# Minibinder variants against a Flavobacteriaceae STAS/SEC14 domain-containing protein

The surface covered by the binder ran from the target's N-terminal segment, across strands rich in aromatic side chains, to the start of a helix. The target was a STAS/SEC14 domain-containing protein from Flavobacteriaceae, and the binder was a 64-residue minibinder. All structures and binding outcomes described here came from a predictive model, with none measured in the laboratory.

Target sequence: MGIINYFDLEDSELFVFDEFISNQIKEGVVIEPKHNELLNEYIQKLFSGKNMVYVSNRAKSYSVNPMIYTEAQKIPNLVAIAMIPDTALMRKNAEFEKEFYDKPYAIFENLNDAIRWVHQIVSKENAKDDVAREKNLKQGSESK

Starting binder sequence: GPSRREIEFRRAEKAFKQFLKHTKNEGDYEALLVLMEKYKEKNPEFAERVDALMRDVEEARRRL

Backbone model:
Amino acid sequence: MGIINYFDLEDSELFVFDEFISNQIKEGVVIEPKHNELLNEYIQKLFSGKNMVYVSNRAKSYSVNPMIYTEAQKIPNLVAIAMIPDTALMRKNAEFEKEFYDKPYAIFENLNDAIRWVHQIVSKENAKDDVAREKNLKQGSESK
Amino acid sequence: GPSRREIEFRRAEKAFKQFLKHTKNEGDYEALLVLMEKYKEKNPEFAERVDALMRDVEEARRRL
């Protein structure tokens, strides 16, 4: 209930909130599939299957192997990505990376806009889950 | 040793302080304050300490 976590990892600073993780990647890092594996471990441990969004506050110069996005989209409760690039160059890189991700991916100028979008996306996905649960209960009672 | 709730608060406090270091514009300050307000609403036993942290954030924002 309202628990916040912070992790100073080898390659990033990870901030964990109720509906999202904010990831601040360190200078000069190359993001590879192994970083996705670690991120998935944190997501499963801390969210326990609850729908959540990954937020990247792109303030440092780093690079990304875009194949990480094919693995990220397999994480079922990671329902969206929000990117907050600091510079025009970082924004162009994020626009390129967006093409590799098949779930919602949005680019924002600031964290406040991103957090509002996070809430909208999580609420929408939770409502879908609630509807699916209600249909399953009704199907059980209507079997005759 | 400190209670489980105190340990959880110290983690949140550290997170807010570290997050503030990456906050560079008016919208980001607003977002941080919204997150801290939501945390305070869910954790009222820490309200006075959260308010103190929020004042530090507001002071940093005024220097923007």
């Amino acid at each position: 209930m309202g628990i916040i976590n912070y992790f100073d990892l080898e390659d990033s600073e990870l901030f964990v909130f109720d509906e999202f993780i904010s990831n601040q990647i360190k200078e000069g890092v190359v993001i590879e599939p192994k970083h996705n594996e670690l991120l998935n471990e944190y997501i499963q441990k801390l969210f326990s299957g609850k729908n959540m969004v990954y937020v990247s506050n792109r303030a440092k110069s780093y690079s990304v192997n875009p194949m990480i996005y094919t693995e990220a989209q397999k994480i079922p409760n990671l329902v969206a990505i929000a990117m907050i690039p600091d510079t025009a160059l970082m924004r162009k890189n994020a626009e390129f990376e967006k093409e590799f991700y098949d779930k919602p991916y949005a680019i924002f100028e600031n964290l406040n806009d991103a957090i509002r979008w996070v809430h909208q996306i999580v609420s929408k996905e939770n409502a879908k889950d609630d509807v699916a649960r209600e249909k399953n209960l009704k199907q059980g009672s209507e079997s005759k | 040793g400190p209670s489980r709730r105190e340990i959880e608060f110290r983690r949140a406090e550290k997170a807010f302080k570290q997050f503030l270091k990456h906050t560079k514009n008016e919208g980001d300050y607003e977002a941080l304050l919204v997150l801290m307000e939501k945390y305070k609403e869910k954790n009222p036993e820490f309200a006075e300490r959260v308010d103190a942290l929020m004042r530090d954030v507001e002071e940093a924002r005024r220097r923007l």

In the starting design, the binder's helix 1 lay along target Ile3, Ile4, Tyr6, Phe15 and Phe17. Helix 2 ran back from target Leu111, Asn112 and Ile115, past Phe20, to Gly2. Each candidate was made from and compared with the parent sequence, meaning the best design up to that point.

## 1. R11E and K38R

Predicted binding was stronger with R11E in helix 1 and K38R in helix 2, and both edits were carried forward. Binder Arg11 had grazed target Ile4 and Asn5, and Glu11 also brushed Tyr6. Binder Lys38 had lacked a steady partner, whereas Arg38 just reached target Glu19 and Ile115. Attraction between arginine and glutamate may have helped, but such faint contacts singled out neither edit.

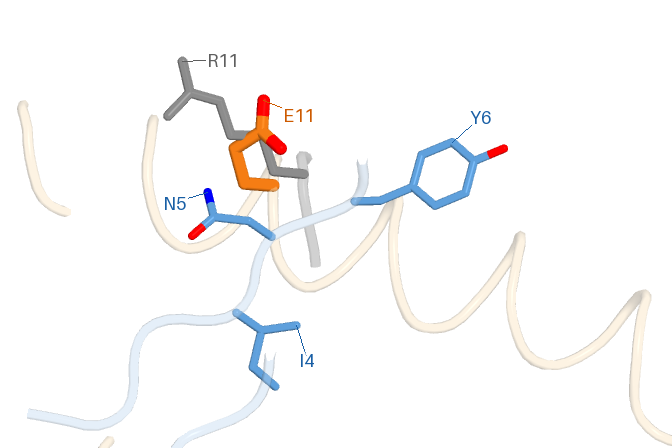
R11E beside target Ile4, Asn5 and Tyr6, with the old side chain in gray, the new one in orange and target residues in blue. Only one of the repeated predictions is pictured each time, with dashes for its possible hydrogen bonds; the description keeps to bonds found in a majority of the models.

## 2. G27Q and Y39L

The candidate carrying G27Q and Y39L, both in helix 2, was inferior by the score and was dropped. Binder Gly27 had skimmed target Asn112, while Gln27 rested against Asn110. Binder Tyr39 had covered target Gly2 and Ile4; Leu39 met Ile3 and Ile4, and binder Ala15 also reached Ile4. A flat ring may have suited the backbone at target Gly2 better, although the glutamine could equally have been responsible.

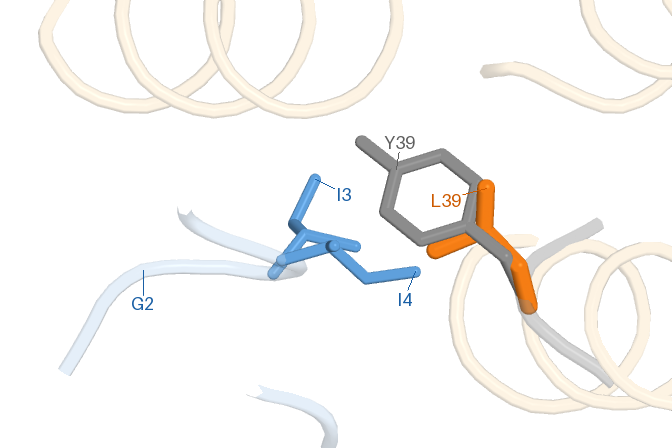
Y39L with target Gly2, Ile3 and Ile4.

## 3. A31V

A31V made the design far less likely to bind, by the model, and was not kept. In helix 2, binder Ala31 had sat against target Leu111 and Asn112, and Val31 added Ile115. Farther away, contacts shifted: binder Ala15 and Phe16 gained partners, but Glu8, Lys14 and Tyr39 lost target Ile3, Tyr6 and Gly2, respectively. The branched side chain probably needed more room than the target helix allowed, displacing the binder.

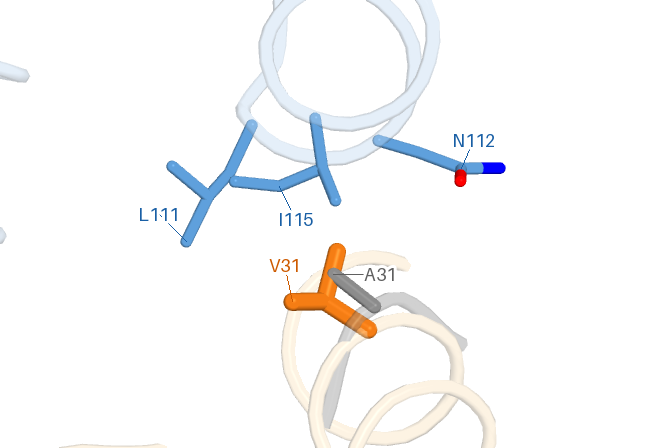
A31V with target Leu111, Asn112 and Ile115.

## 4. L35M

With L35M in helix 2, predicted binding was weaker, so the parent sequence stood. Leucine and methionine both lay against the hydrophobic patch of target Phe17, Phe20 and Ile115, so the contacts did not explain the loss. One possibility is that the more flexible methionine fitted the patch less snugly.

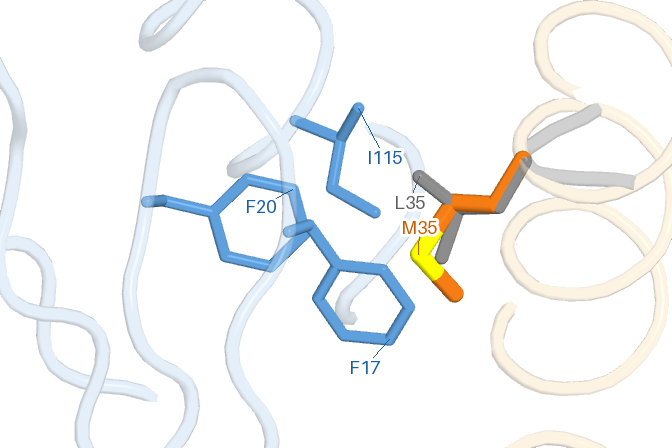
L35M with target Phe17, Phe20 and Ile115.

## 5. H22S

The H22S candidate was expected to be a weaker binder and was set aside. At the end of helix 1, binder His22 had hydrogen-bonded to target Glu13 and leaned on Phe15 and Gln24. Serine, apparently too short for both roles, lost the bond and only grazed the latter residues. The salt bridge from binder Lys24 to target Asp86 also disappeared, as did contacts with target Gly2 and Ile3.

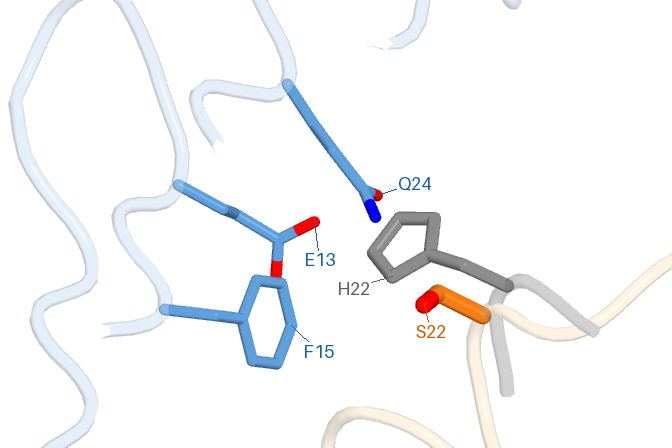
H22S with target Glu13, Phe15 and Gln24.

## 6. L35F

L35F was far inferior by the score, and leucine stayed. Binder Leu35 had nestled among target Phe17, Phe20 and Ile115, but with phenylalanine the model could not place the binder reliably. The rigid ring was presumably too bulky for this patch, even though it was hydrophobic and had aromatic partners available.

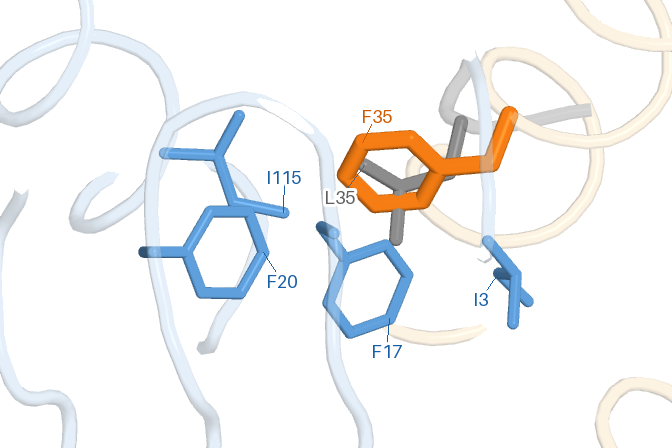
L35F with target Ile3, Phe17, Phe20 and Ile115.

## 7. E8S and Y39N

Combining E8S in helix 1 with Y39N in helix 2 left predicted binding far weaker, and neither edit was kept. Binder Glu8 had lain against target Ile3, and binder Tyr39 against Gly2 and Ile4. After the edits, the binder's position was uncertain. Shorter polar side chains probably covered this nonpolar segment poorly, though their separate effects were unknown.

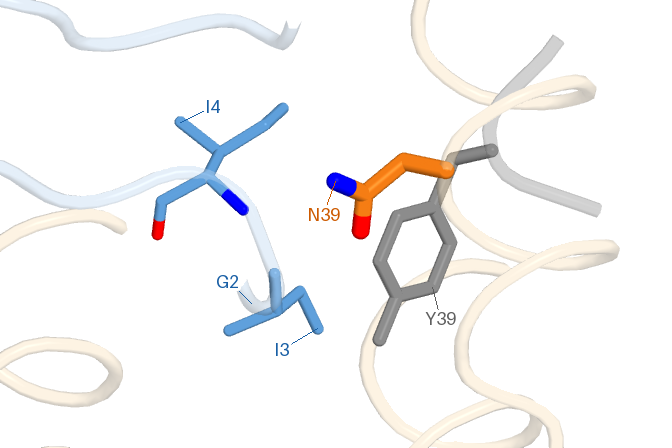
Y39N with target Gly2, Ile3 and Ile4.

## 8. E30Q

E30Q left predicted binding about the same, and the parent sequence was retained. In helix 2, binder Glu30 had made only glancing contact with target Asn112, and Gln30 had no consistent partner. The negative charge seemed to matter little at this edge of the interface.

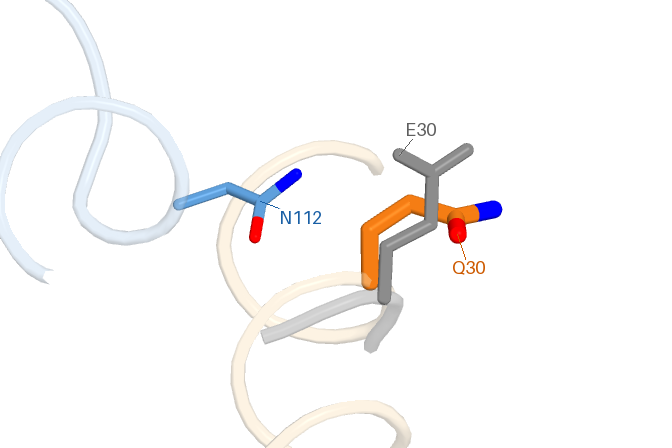
E30Q with target Asn112.

## 9. T23M

By the model, T23M made the design more likely to bind, and it entered the parent sequence. Binder Thr23, in the loop between helices 1 and 2, had made no lasting contact, whereas Met23 reached target Leu111. Binder Phe19 also gained contact with target Ser22, and binder Asp28 recovered a hydrogen bond to the Leu111 backbone that had been present at the start. The longer nonpolar side chain plausibly extended the hydrophobic interface into the loop.

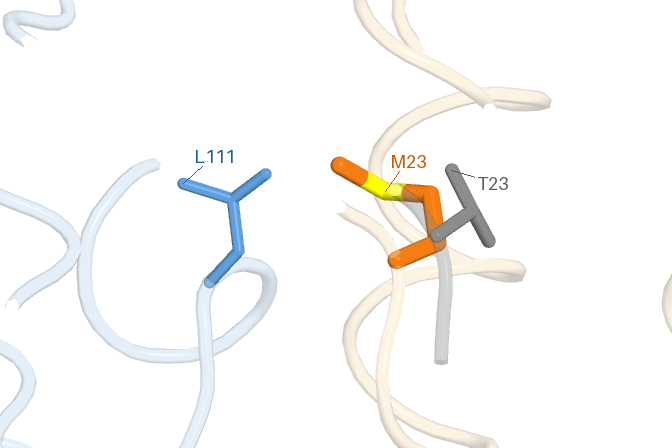
T23M with target Leu111.

## 10. E8L and F19S

E8L and F19S, both in helix 1, gave a candidate expected to be a far weaker binder, and it was discarded. Binder Phe19 had sat centrally among target Phe15, Phe17, Ser22 and Leu111, while binder Glu8 had met Ile3. No dependable arrangement of the complex emerged afterward. Removing the ring from that largely hydrophobic site was a likely cause, but E8L may have contributed.

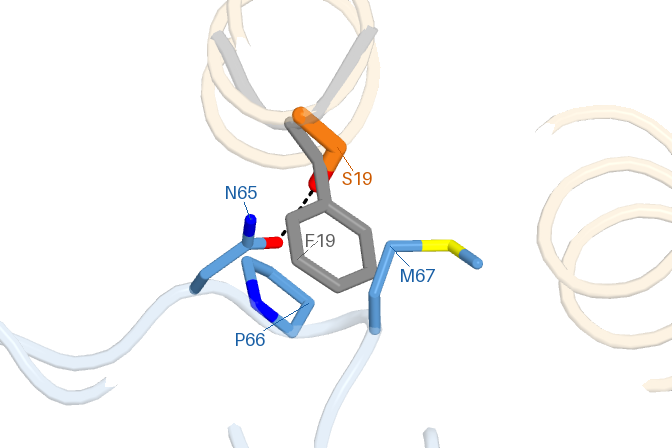
F19S, with the old binder laid onto the new pose, near target Asn65, Pro66 and Met67.

## 11. L35I and Y39F

Together, L35I and Y39F were about level with the parent sequence by the score and were not adopted. Binder Ile35 kept leucine's contacts with target Phe17, Phe20 and Ile115. Binder Phe39 stayed on target Ile4 but lacked tyrosine's contact with Gly2. Unless the edits offset each other, position 35 accepted another branched side chain of the same size, and position 39 did not need its hydroxyl.

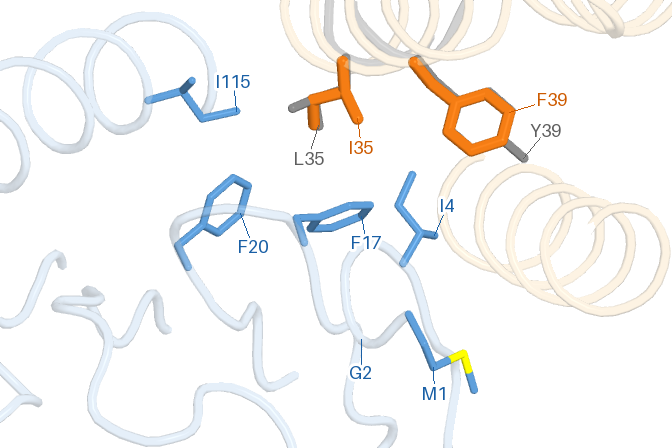
L35I and Y39F with target Met1, Gly2, Ile4, Phe17, Phe20 and Ile115.

## 12. E8H and F19N

With E8H and F19N, the design was far less likely to bind, by the model, and the parent sequence stood. Binder Glu8 had touched target Ile3 and binder Phe19 had occupied the site around Phe15, Phe17 and Leu111, but the new placement was too uncertain to interpret. As in candidate 10, a small polar residue at position 19 seemed a poor match, although again position 8 had changed too.

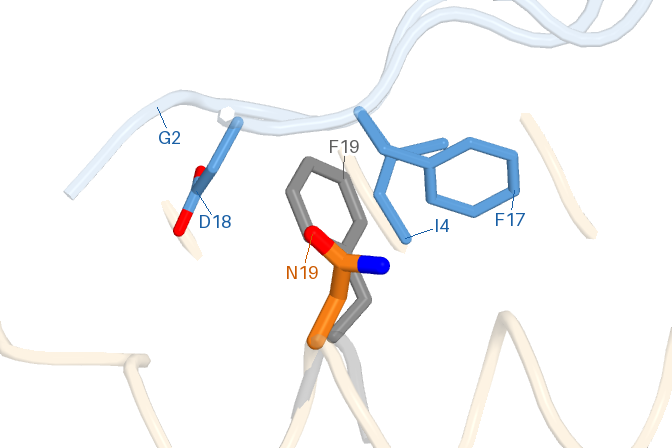
F19N, with the old binder laid onto the new pose, near target Gly2, Ile4, Phe17 and Asp18.

## 13. F19Y and A31G

The pairing of F19Y with A31G was superior by the score and became the parent sequence. Binder Tyr19 kept the ring's contacts with target Phe15, Phe17, Ser22 and Leu111 and added a hydrogen bond to Ser22. Binder Gly31 only skimmed the target helix on which alanine had rested. Nearby, binder Asn25 gained a hydrogen bond to the target Glu109 backbone, while binder Asp28 and Val34 met target Asn110 and Ile115, respectively. Glycine may have let helix 2 settle closer, but its effect could not be separated from tyrosine's.

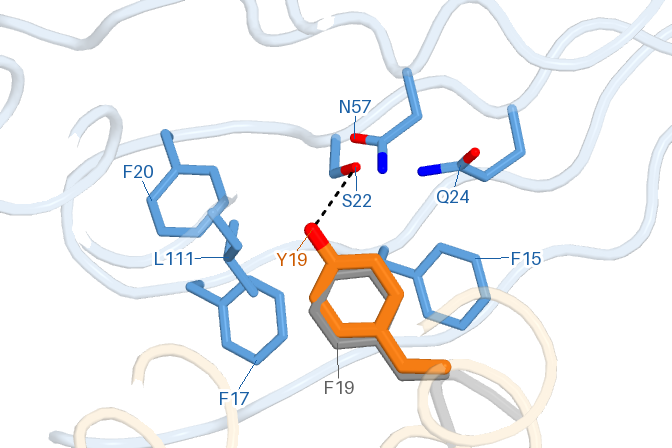
F19Y with target Phe15, Phe17, Phe20, Ser22, Gln24, Asn57 and Leu111.

## 14. E11S

Predicted binding was essentially unchanged by E11S, so glutamate stayed. By this stage, binder Glu11 lay against target Asn5 and hydrogen-bonded to the Tyr6 backbone. Ser11 bonded instead to target Asn5 and the Ile4 backbone. One set of polar contacts along this stretch apparently substituted for the other.

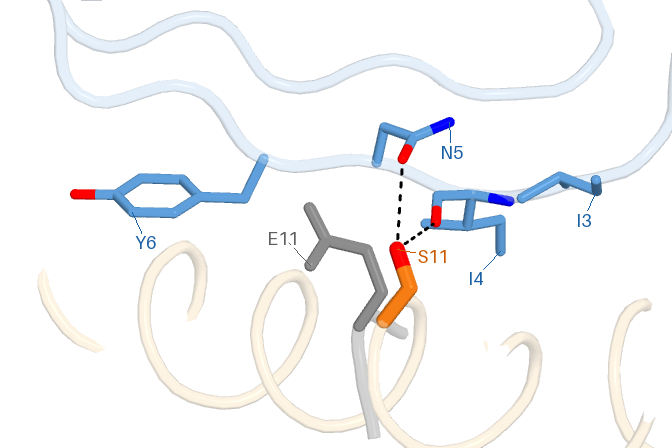
E11S with target Ile3, Ile4, Asn5 and Tyr6.

## 15. K24N and R38F

The candidate with K24N and R38F was about as likely to bind as the parent sequence, by the model, and was not retained. In the loop, binder Lys24 had formed a salt bridge with target Asp86, whereas Asn24 merely brushed Ala59 and Asp86. Binder Phe38 lost arginine's faint contact with target Glu19, and binder Val34 left target Ile115. Neither positive charge appeared essential.

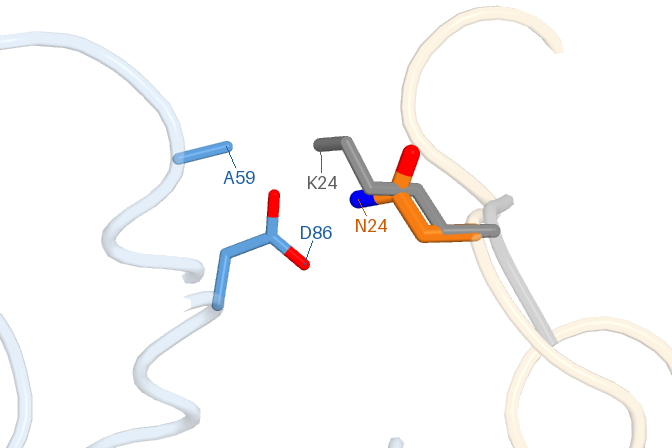
K24N with target Ala59 and Asp86.

## 16. E8K and Y39N

E8K with Y39N was far inferior by the score and was rejected. Binder Lys8 scarcely reached target Ile3, where glutamate had rested. Binder Asn39 hydrogen-bonded to the target Gly2 backbone but gave up tyrosine's cover of Gly2 and Ile4. Binder Glu11 and Ala12 also lost their hold on target Ile4 through Tyr6, though binder Ala15 and Lys24 gained contacts. The new hydrogen bonds seemingly could not replace the lost packing, and either edit may have been responsible.

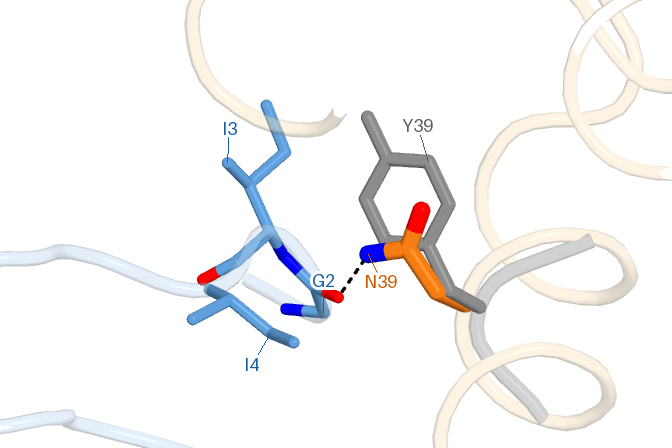
Y39N with target Gly2, Ile3 and Ile4.

## 17. F16I and K24G

Far weaker predicted binding followed F16I and K24G, and neither was carried forward. In helix 1, binder Phe16 had covered target Ile4, while binder Lys24 had paired with Asp86. The model found no convincing placement for the edited binder. Because candidate 15 had tolerated losing that salt bridge, the likelier causes were the missing ring, extra loop flexibility from glycine, or both.

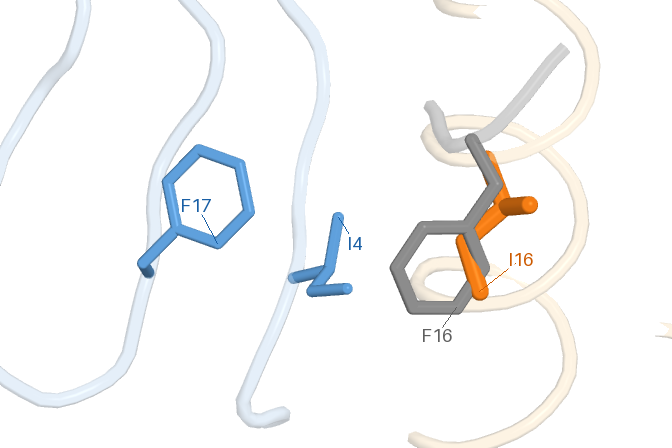
F16I with target Ile4 and Phe17.

## 18. Q18K and Y19M

Q18K and Y19M in helix 1 gave a design expected to bind about as well as the parent sequence, which stayed in place. Binder Lys18 lay along target Tyr6 and Phe15, as glutamine had. Binder Met19 kept target Phe15, Phe17 and Leu111 but lost Ser22 and its hydrogen bond. Hydrophobic filling may have been the main need at position 19, although new hydrogen bonds from binder His22 and Lys24 to target Asn57 could have compensated.

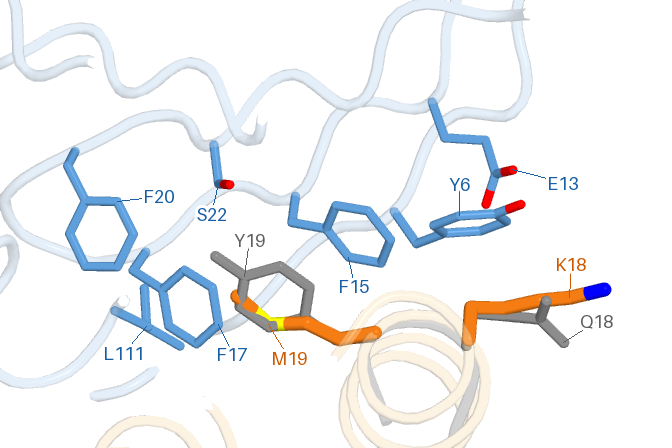
Y19M and Q18K with target Tyr6, Glu13, Phe15, Phe17, Phe20, Ser22 and Leu111.

## 19. E30P

E30P made the design less likely to bind, by the model, and was dropped. Binder Glu30 by then rested against target Asn112, and Pro30 did too. However, binder Lys24, Asp28 and Val34 lost their packing against target Asp86, Asn110 and Ile115, respectively. Since glutamine had been tolerated here, the likely problem was proline's constraint on the backbone early in helix 2, rather than the lost charge.

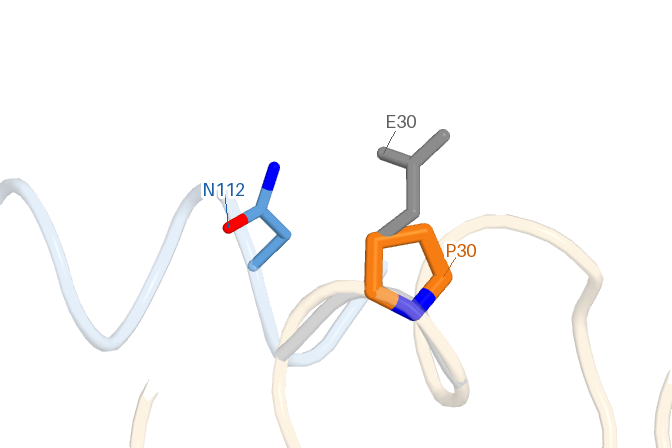
E30P with target Asn112.

## The best design

Candidate 13 was the best overall, carrying R11E, F19Y, T23M, A31G and K38R. Its predicted binding was far stronger than that of the starting design, and its interface was modelled with confidence.

Final binder sequence: GPSRREIEFREAEKAFKQYLKHMKNEGDYEGLLVLMERYKEKNPEFAERVDALMRDVEEARRRL

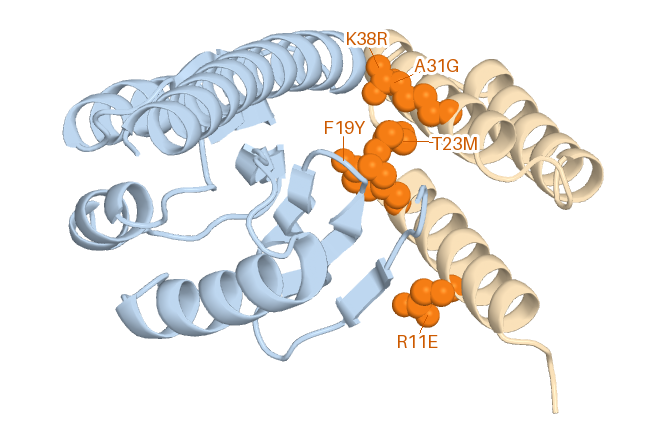
The whole final complex, with the target in pale blue, the binder in pale orange and side chains that differ from the start as orange spheres.

## What this target wanted from a binder

The predictions favored hydrophobic side chains of well-matched size across the center of the site. Binder position 19 suited tyrosine, phenylalanine or methionine against target Phe15, Phe17 and Leu111, and methionine at position 23 extended that cover. Position 35 suited leucine, or apparently isoleucine, against target Phe17, Phe20 and Ile115. Position 31, facing the target helix, did best with glycine or alanine.

Toward the edges, the model favored histidine at binder position 22, within reach of target Glu13. It also favored designs that kept aromatic rings at positions 16 and 39 beside target Ile4, and glutamate at position 8 beside Ile3, though that evidence came only from paired edits. Binder positions 11, 18, 24, 30 and 38 each tolerated a change in charge.

The changes to avoid, by the predictions, were valine at binder position 31, methionine or phenylalanine at 35, serine at 22 and proline at 30. Small polar residues at 19 or 39, always tried alongside an edit at 8, accompanied large losses in predicted binding, which suggested keeping the target's nonpolar surface covered before adding hydrogen bonds around it.